# A nanobody against the strands and helix of a single-stranded DNA-binding protein

A tyrosine stood out from a β-strand of the target, offering a broad aromatic ring among isoleucines and small polar side chains, with a helix nearby. The target was a single-stranded DNA-binding protein from Trichomonascaceae, and the binder was a nanobody of 124 residues.

Target sequence: MLKTFARSFSSTSKRADLAKFTAIGRIGSDIEISTSKNNVQYVRYPLAVQTTKSETSWFNITVFDERAIDFMSQYLNRGSTVYVEADASMSNYTSTAGENRHSLQLVQSTISPIIYRNKREDVEGEANAEA

Starting nanobody: QVQLQESGGGLVQAGGSLRLSCATSTHISSFIWAAWFRQAPGKEREFVAVLVISTGLTDYANSVKNRFTISRDNAKNTVYLQMNSLKPEDTAVYYCAAWGERYSSSSNPYAPNWGQGTQVTVSS

Modelled complex:
């Protein structure tokens, strides 16, 4: 349901509004497929990004792309190192207690694994690793 | 189809330095990331360093932090690994890898292209 943000504004302008998140980090949970109320499959996963020697920042990434979901659920595990791009926005909502809240929303647009943590990738990697 | 070719390996005494080069057959800005991996005899291939081409972000394995530096030269379409303060445990075949949406492995769009490797041997 997050398909309404970030779009190209003009073929004649060098400036367009853009909010992108990019990171190299580690997947912090097993990949689990969820289903929304509208029967849309998605994955939400924590991405751990070490920002200083002693600090790790955690970002929740949401994935709607079916091809990426299929790949991630089959081949990526907790501890995998990935390059991620996501479209960023702020969601405003009211908590159960009636307080106005703001939440960073990150919808994955690109993922590229760098380090795998499973044997399935080792089999595919062995076919390519002779290079 | 992308080709990667490593060079600059060799024999070096502990404490010495080497610079590895990875020449790419296409413009380097066509990749999203480039990386170095290494594999010692009898061991699994391990991550060494990665560079995100567009942003300049880097990351390193803990075992090489502050000794190795990944960099690039866009004009030469080349990625480098500067290796300083070398130790015998750095002995391995070093592989270059690079990934982009249009320049992934032919059999797996999520996998990078790999070079053939260059041997680094560090004597004590």
């Amino acid at each position: 349901m997050l398909k309404t943000f970030a779009r190209s504004f003009s073929s004649t302008s060098k400036r367009a509004d853009l909010a992108k998140f990019t990171a190299i980090g580690r997947i912090g949970s097993d990949i689990e497929i969820s289903t929304s109320k509208n029967n849309v499959q998605y994955v939400r996963y924590p991405l751990a990004v070490q920002t200083t020697k002693s600090e790790t920042s955690w970002f929740n990434i949401t994935v709607f792309d079916e091809r990426a979901i299929d790949f991630m659920s089959q081949y990526l595990n907790r501890g995998s190192t990935v390059y991620v791009e996501a479209d960023a926005s702020m969601s405003n909502y009211t908590s159960t207690a009636g307080e106005n809240r703001h939440s960073l929303q990150l919808v994955q647009s690109t993922i590229s694994p760098i380090i795998y943590r499973n044997k399935r990738e080792d089999v595919e990697g062995e076919a390519n690793a002779e290079a | 189809q992308v080709q990667l070719q490593e060079s600059g390996g060799g024999l070096v005494q502990a404490g010495g330095s080497l610079r590895l080069s990875c020449a790419t057959s296409t413009h380097i800005s066509s990749f999203i990331w480039a990386a170095w991996f290494r594999q010692a005899p009898g061991k699994e291939r391990e991550f060494v360093a990665v560079l995100v081409i567009s942003t300049g972000l880097t990351d390193y394995a803990n075992s090489v932090k502050n000794r190795f530096t990944i960099s690039r030269d866009n004009a030469k379409n080349t990625v480098y690994l500067q290796m300083n303060s070398l130790k015998p445990e750095d002995t391995a075949v070093y592989y270059c890898a690079a990934w982009g949406e249009r320049y992934s492995s032919s059999s797996n769009p999520y996998a990078p292209n790999w070079g053939q490797g260059t041997q680094v041997t560090v004597s004590s």

Residues are numbered sequentially along each chain, not by an antibody scheme. Every structure and every effect on binding described here was predicted by computation, and none was measured.

At the start, that tyrosine, the target's Tyr83, lay against the binder's Ile32 and Trp33 in CDR1 and Val52 in CDR2. The target's Ile114 was surrounded by the binder's Trp33, Phe37, Phe47 and Val50, while Trp99 and Tyr110 made the contacts of CDR3. Each step altered the best design up to that point, called the parent sequence, and was compared with it.

## The loops over the strand face

Given Trp99Met/Ser107Pro, the variant was expected to far surpass the starting design in binding the target. Trp99 had rested on the target's Thr110 and Ser112, whereas methionine only grazed Ser112 and Pro113. Binder position 107 made no lasting contact in either form. The nanobody shifted, bringing its Ile32 onto the target's Ser112 and its Trp33 onto Pro113, with a hydrogen bond to that proline's backbone. Removing a bulky ring may have let CDR1 settle more closely, although neither change was tested alone. Both entered the parent sequence.

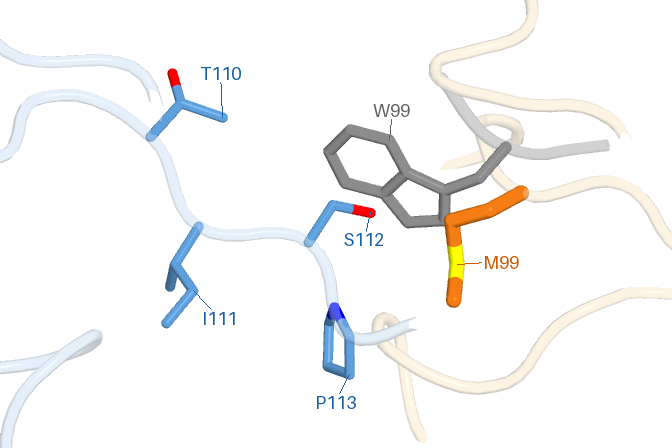
Trp99Met, with the old side chain in gray, the new one in orange, and the target's Thr110, Ile111, Ser112 and Pro113 in blue. Each close-up shows one of several predicted models, with close polar atoms joined by dashes; a bond that most other predictions lack is treated as absent in the text.

When Val50Thr/Arg102Lys was made, the nanobody was predicted to bind much less well, and the pair was dropped. Threonine still met the target's Ile114, as valine had, and neither residue at binder position 102 held a steady contact. Threonine has nearly the shape of valine but trades a methyl for a hydroxyl, which may be costly to bury against isoleucine. A share for Arg102Lys could not be excluded.

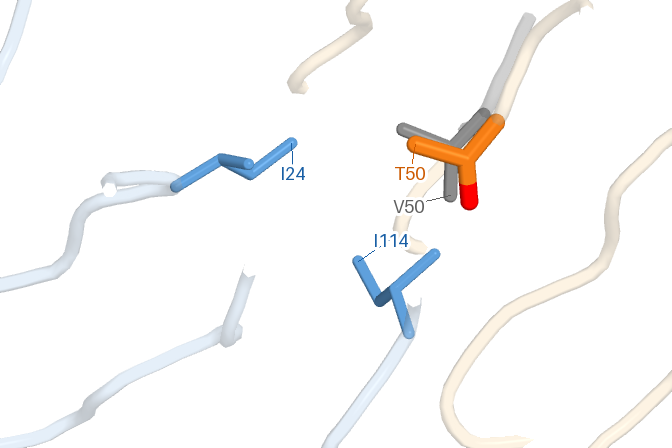
Val50Thr beside the target's Ile24 and Ile114.

The modelled interface with Leu57Ile was likely poorer than that of the parent sequence, so leucine stayed. This CDR2 residue had spanned the target's Thr22, Ala23, Ile24 and Tyr83, but isoleucine reached only Ile24. The binder's Asp59 also lost its contact with Ile24 and its salt bridge to the target's Arg26. Branching closer to the backbone apparently made the side chain less able to spread across the strands.

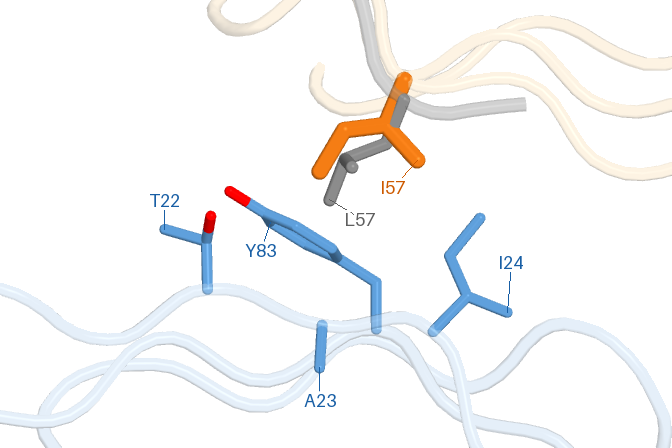
Leu57Ile with the target's Thr22, Ala23, Ile24 and Tyr83.

With Val50Ala, binding was expected to fall far short of the parent sequence, and valine was retained. Both side chains touched the target's Ile114, so the contacts alone did not explain the loss. Alanine presumably filled less of the space beside that isoleucine. Together with the threonine result, this suggested a need for both the bulk and the nonpolar surface of valine.

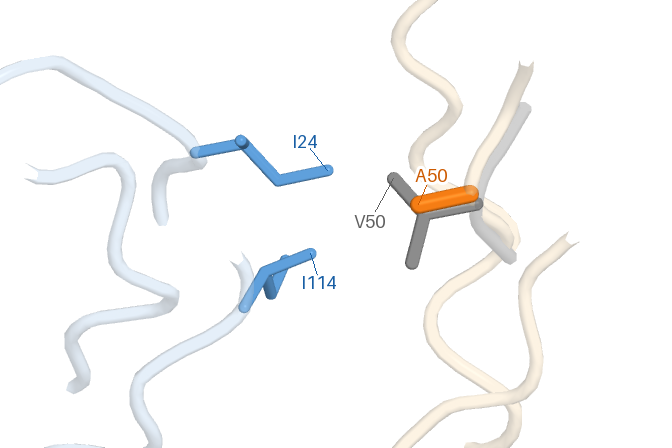
Val50Ala near the target's Ile24 and Ile114.

Once Ile32Phe/Asn108Thr was introduced, predicted binding was far weaker, and neither change was kept. Ile32 had fitted against the target's Tyr83 and Ser112, while phenylalanine merely brushed Glu85. The new Thr108 in CDR3 made only a glancing contact with the target's Tyr116. As the nanobody moved, its Trp33, Thr55 and Leu57 lost their packing against the target's Pro113, Thr22 and Tyr83, respectively. The ring may have been too large for the place isoleucine occupied.

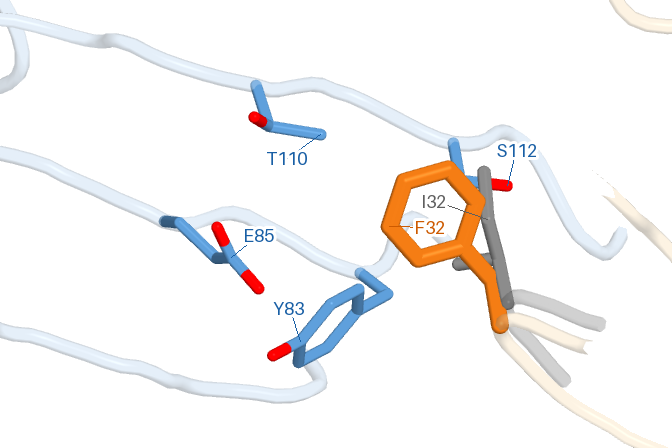
Ile32Phe among the target's Tyr83, Glu85, Thr110 and Ser112.

## CDR3 and the target's Phe71 and Tyr116

The computed interface for Ser106Thr/Ala111Arg was about as good as that of the parent sequence, which remained in place. Neither CDR3 position engaged the target steadily before or after. The binder shifted, but even an added charge seemed to matter little at positions without a regular partner.

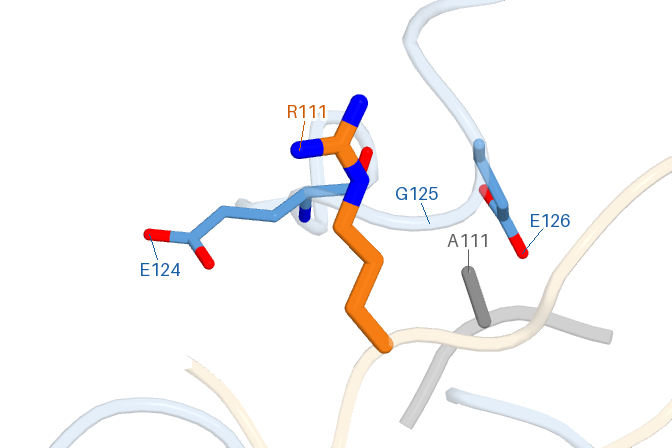
Ala111Arg, drawn with the target's Glu124, Gly125 and Glu126.

Given Tyr110Glu, the variant was expected to trail the parent sequence in binding by a wide margin, and it was set aside. The binder's Tyr110 had lain against the target's Phe71 and Pro113, with a backbone hydrogen bond to Tyr116. Glutamate kept only a faint touch on Tyr116, although the altered pose brought the binder's Pro109 onto the target's Tyr75. A carboxylate was probably ill suited to this nonpolar patch.

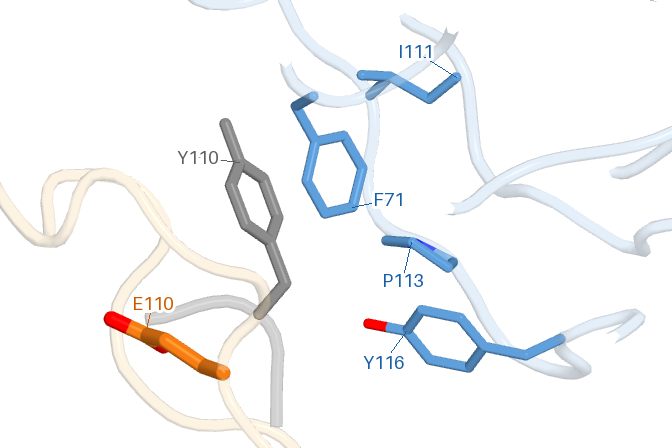
Tyr110Glu with the target's Phe71, Ile111, Pro113 and Tyr116.

When Ser54Leu/Tyr110Phe was made, the nanobody was predicted to bind far worse, and the parent sequence stood. Ser54 in CDR2 had lightly touched the target's Tyr83 and Glu85, whereas leucine found no stable partner. Phe110 preserved the packing against the target's Phe71 and Pro113 but lost the backbone bond to Tyr116. The pose moved, and the salt bridge from the binder's Asp59 to the target's Arg26 disappeared. With losses in both loops, neither change could be blamed alone.

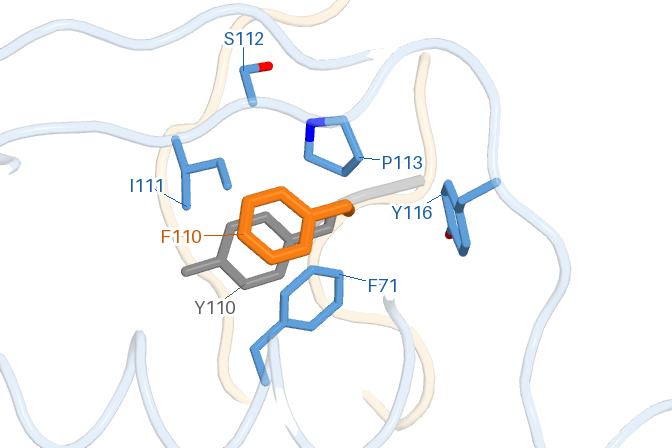
Tyr110Phe beside the target's Phe71, Pro113 and Tyr116.

The modelled interface with Tyr110Leu was likely better than that of the parent sequence, and the change was carried forward. Leucine gave up the target's Pro113 but kept Phe71 and the backbone bond to Tyr116. The nanobody repositioned so that its Arg102 formed a hydrogen bond to the target's Thr110, its Tyr103 met Ile111, and its Pro109 met Tyr75. A smaller hydrophobic side chain seemed to let more of CDR3 reach the surface.

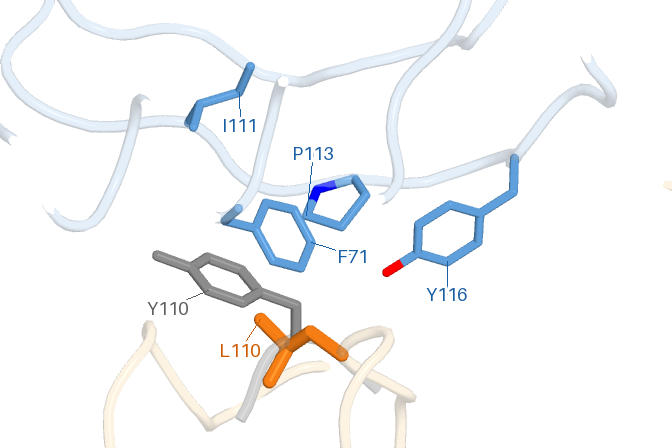
Tyr110Leu with the target's Phe71, Ile111, Pro113 and Tyr116.

With Leu110Ser, binding was expected to fall short of the new parent sequence, so leucine remained. Serine only skimmed the target's Phe71 and Tyr116, without the backbone bond. In the shifted pose, the binder's Arg102 lost its bond to the target's Thr110, and its Tyr103 left Arg67 and Ala68 on the target's helix. Serine was probably too small and polar to hold the loop there.

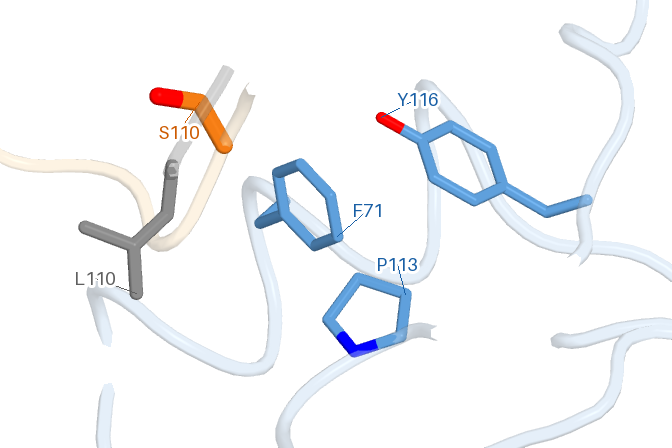
Leu110Ser near the target's Phe71, Pro113 and Tyr116.

## CDR1 and CDR2 around the target's Tyr83

Once Val52Met/Asp59Lys was introduced, predicted binding dropped sharply, and the pair was discarded. Methionine touched the target's Ile24 and Tyr83, as valine had, while lysine kept the contact with Ile24 and added Thr81. Elsewhere the binder's Ile32 came off Tyr83, and its Thr55 came off the target's Thr22. The longer methionine may have displaced its neighbours, or lysine may have been unwelcome near the target's positively charged Arg26.

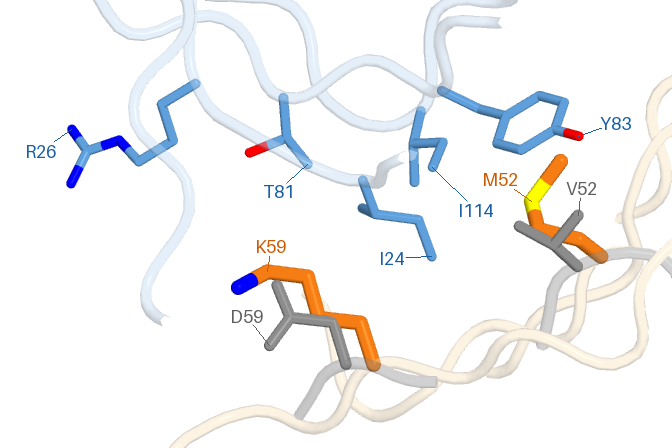
Val52Met/Asp59Lys with the target's Ile24, Arg26, Thr81 and Tyr83.

The computed interface for Val52Ser/Ser104Thr was likely much poorer than that of the parent sequence, which was retained. Ser52 still reached the target's Tyr83 but no longer Ile24, and binder position 104 had no steady partner either way. The binder's Val50 picked up Ile24, but its Leu57 lost both Ile24 and Tyr83, and its Arg102 lost the bond to the target's Thr110. A small polar residue plausibly loosened the hydrophobic cluster of CDR2, though its effect was not isolated.

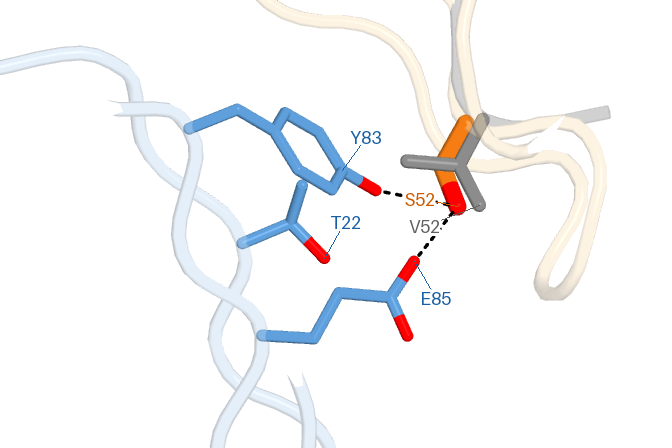
Val52Ser with the target's Thr22, Tyr83 and Glu85, the old binder laid onto the new pose.

Given Ile32Phe alone, the variant was expected to bind far less well than the parent sequence, and isoleucine stayed. Packing against the target's Tyr83 and Ser112 gave way to marginal contact with its Thr110 and Ser112. This step isolated a change earlier tried in a pair, and it supported the inference that a rigid ring fitted poorly here.

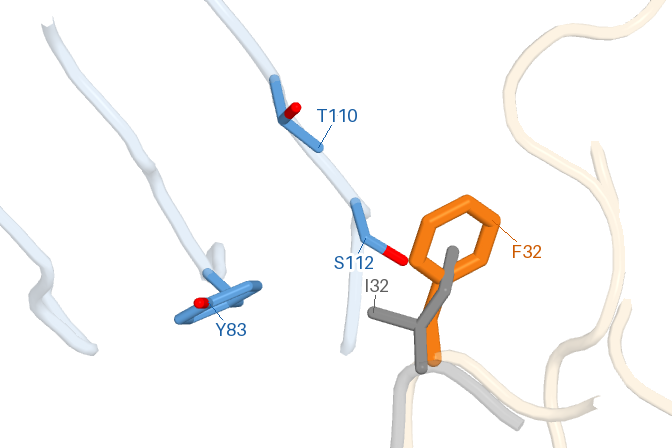
Ile32Phe beside the target's Tyr83, Thr110 and Ser112.

## The helical flank and the adjoining strands

When Ala34Met/Asn108Gly was made, the nanobody was predicted to bind better, and both changes joined the parent sequence. Asn108 had only brushed the target's Phe71 and Tyr75, whereas glycine formed a backbone hydrogen bond to Tyr75. Shedding the side chain may have let the loop approach the helix. Position 34 in CDR1 showed no lasting contact in either form, though an indirect contribution from methionine remained possible.

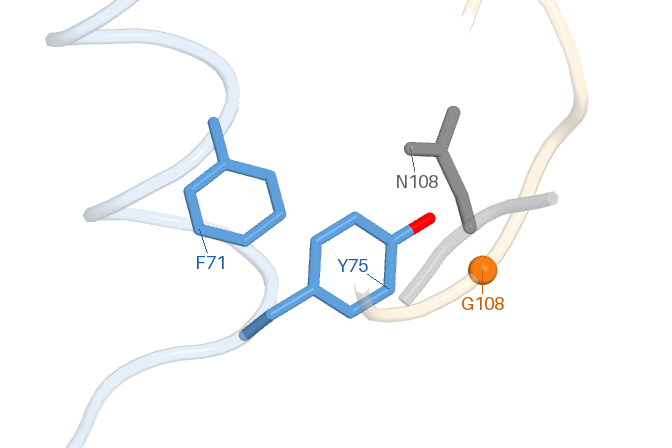
Asn108Gly with the target's Phe71 and Tyr75.

The modelled interface with the reversion Leu110Tyr was likely worse than that of the parent sequence, so leucine was kept. Tyrosine retained the target's Phe71 and the backbone bond to Tyr116 but missed Pro113, which leucine had by then reached. The binder's Tyr103 also lost Phe71, again suggesting that the larger residue hindered the rest of CDR3.

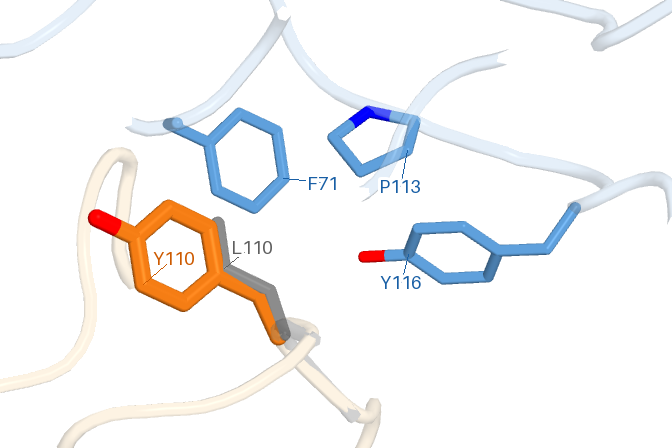
Leu110Tyr near the target's Phe71, Pro113 and Tyr116.

With Val52Ile/Gly108Ala, binding was expected roughly to equal that of the parent sequence, and the pair was not adopted. Isoleucine maintained the contacts with the target's Ile24 and Tyr83. Alanine kept the backbone bond to the target's Tyr75, and the binder's Pro107 added another without evident benefit. Both altered positions seemed to have room for an extra carbon.

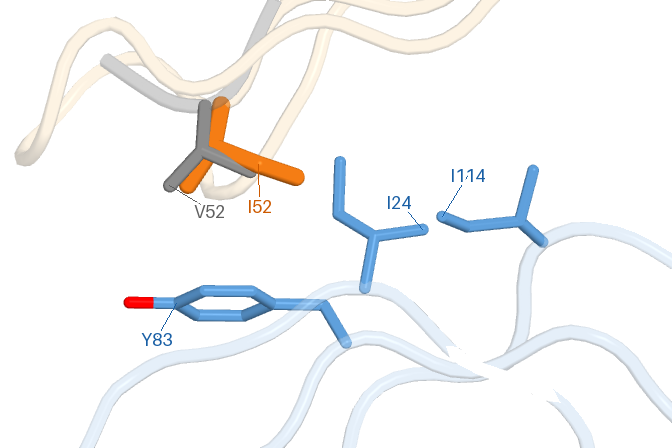
Val52Ile among the target's Ile24, Tyr83 and Ile114.

Once Ile32Tyr/Trp33Arg was introduced, predicted binding was far weaker, and the variant was dropped. In the parent sequence, Ile32 lay on the target's Tyr83 and Ser112, while Trp33 covered Pro113 and Ile114 and formed hydrogen bonds to Ser112 and the Pro113 backbone. The variant could not be placed reliably, so its contacts were unknown. A ring at position 32 and a charge in place of the indole could each have disrupted the fit.

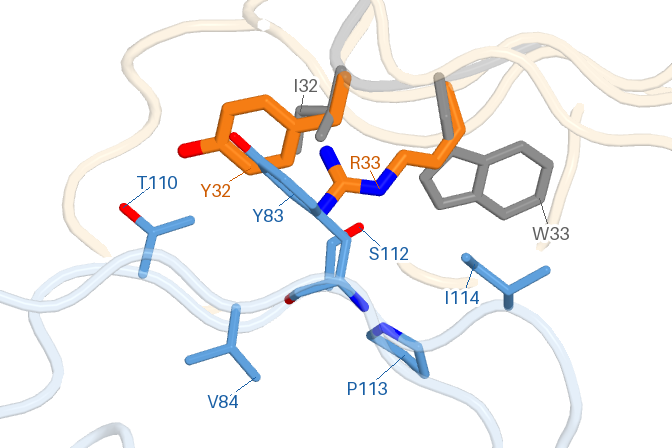
Ile32Tyr/Trp33Arg laid onto the earlier design's pose, with the target's Tyr83, Ser112, Pro113 and Ile114.

The computed interface for Val52Ile/Tyr103Leu was about level with that of the parent sequence, which went unchanged. Ile52 again met the target's Ile24 and Tyr83. Leu103 kept the target's Ala68 and Phe71 but released Arg67 and Ile111, and the binder's Arg102 lost its bond to the target's Thr110. Nonpolar cover of the helix may have been the main contribution of position 103.

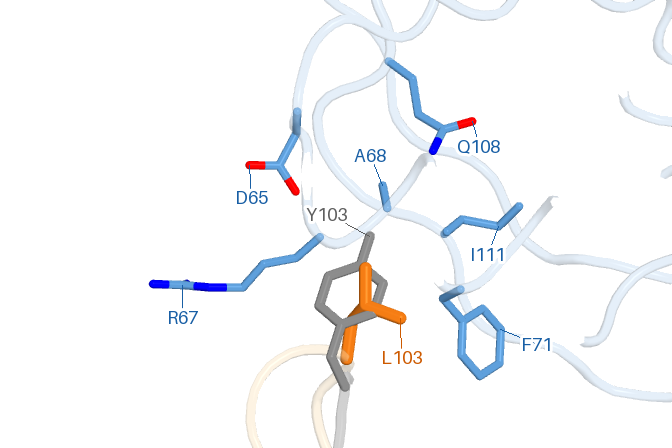
Tyr103Leu with the target's Arg67, Ala68, Phe71 and Ile111.

## The interface as a whole

The best design carried Ala34Met/Trp99Met/Ser107Pro/Asn108Gly/Tyr110Leu. It was predicted to bind far better than the starting nanobody, and its interface was modelled with confidence.

Final nanobody: QVQLQESGGGLVQAGGSLRLSCATSTHISSFIWMAWFRQAPGKEREFVAVLVISTGLTDYANSVKNRFTISRDNAKNTVYLQMNSLKPEDTAVYYCAAMGERYSSSPGPLAPNWGQGTQVTVSS

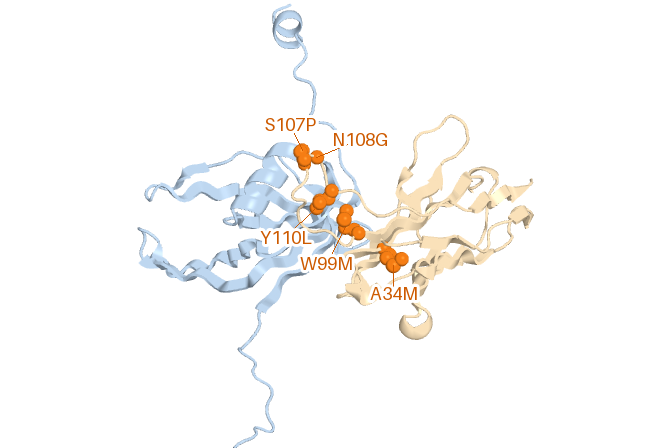
The final complex, with the target in pale blue, the binder in pale orange, and the side chains that differ from the start as orange spheres.

On the target's strands, the predictions favored closely fitted hydrophobic cover of Ile24, Tyr83, Pro113 and Ile114. The binder supplied it through isoleucine at 32, a hydrogen-bonding tryptophan at 33, valine at 50, valine or isoleucine at 52, and leucine at 57. Its framework Phe47, never varied, lay on the target's Ile114 and Ile115, and its Asp59 paired with the target's Arg26.

Toward the helix, they favored leucine at binder position 110 against the target's Phe71, with a backbone bond to Tyr116. Glycine or alanine at binder position 108 allowed a backbone bond to the target's Tyr75, and tyrosine or leucine served at 103. Methionine at 99 and proline at 107 were supported only as a pair, and methionine at 34 only alongside glycine at 108.

The predictions argued against an aromatic ring at binder position 32, smaller or polar residues at 50 and 52, isoleucine at 57, methionine at 52 combined with lysine at 59, and glutamate or serine at 110. Across this site, they generally preferred nonpolar side chains that filled their own space and left neighbouring residues free to reach the target.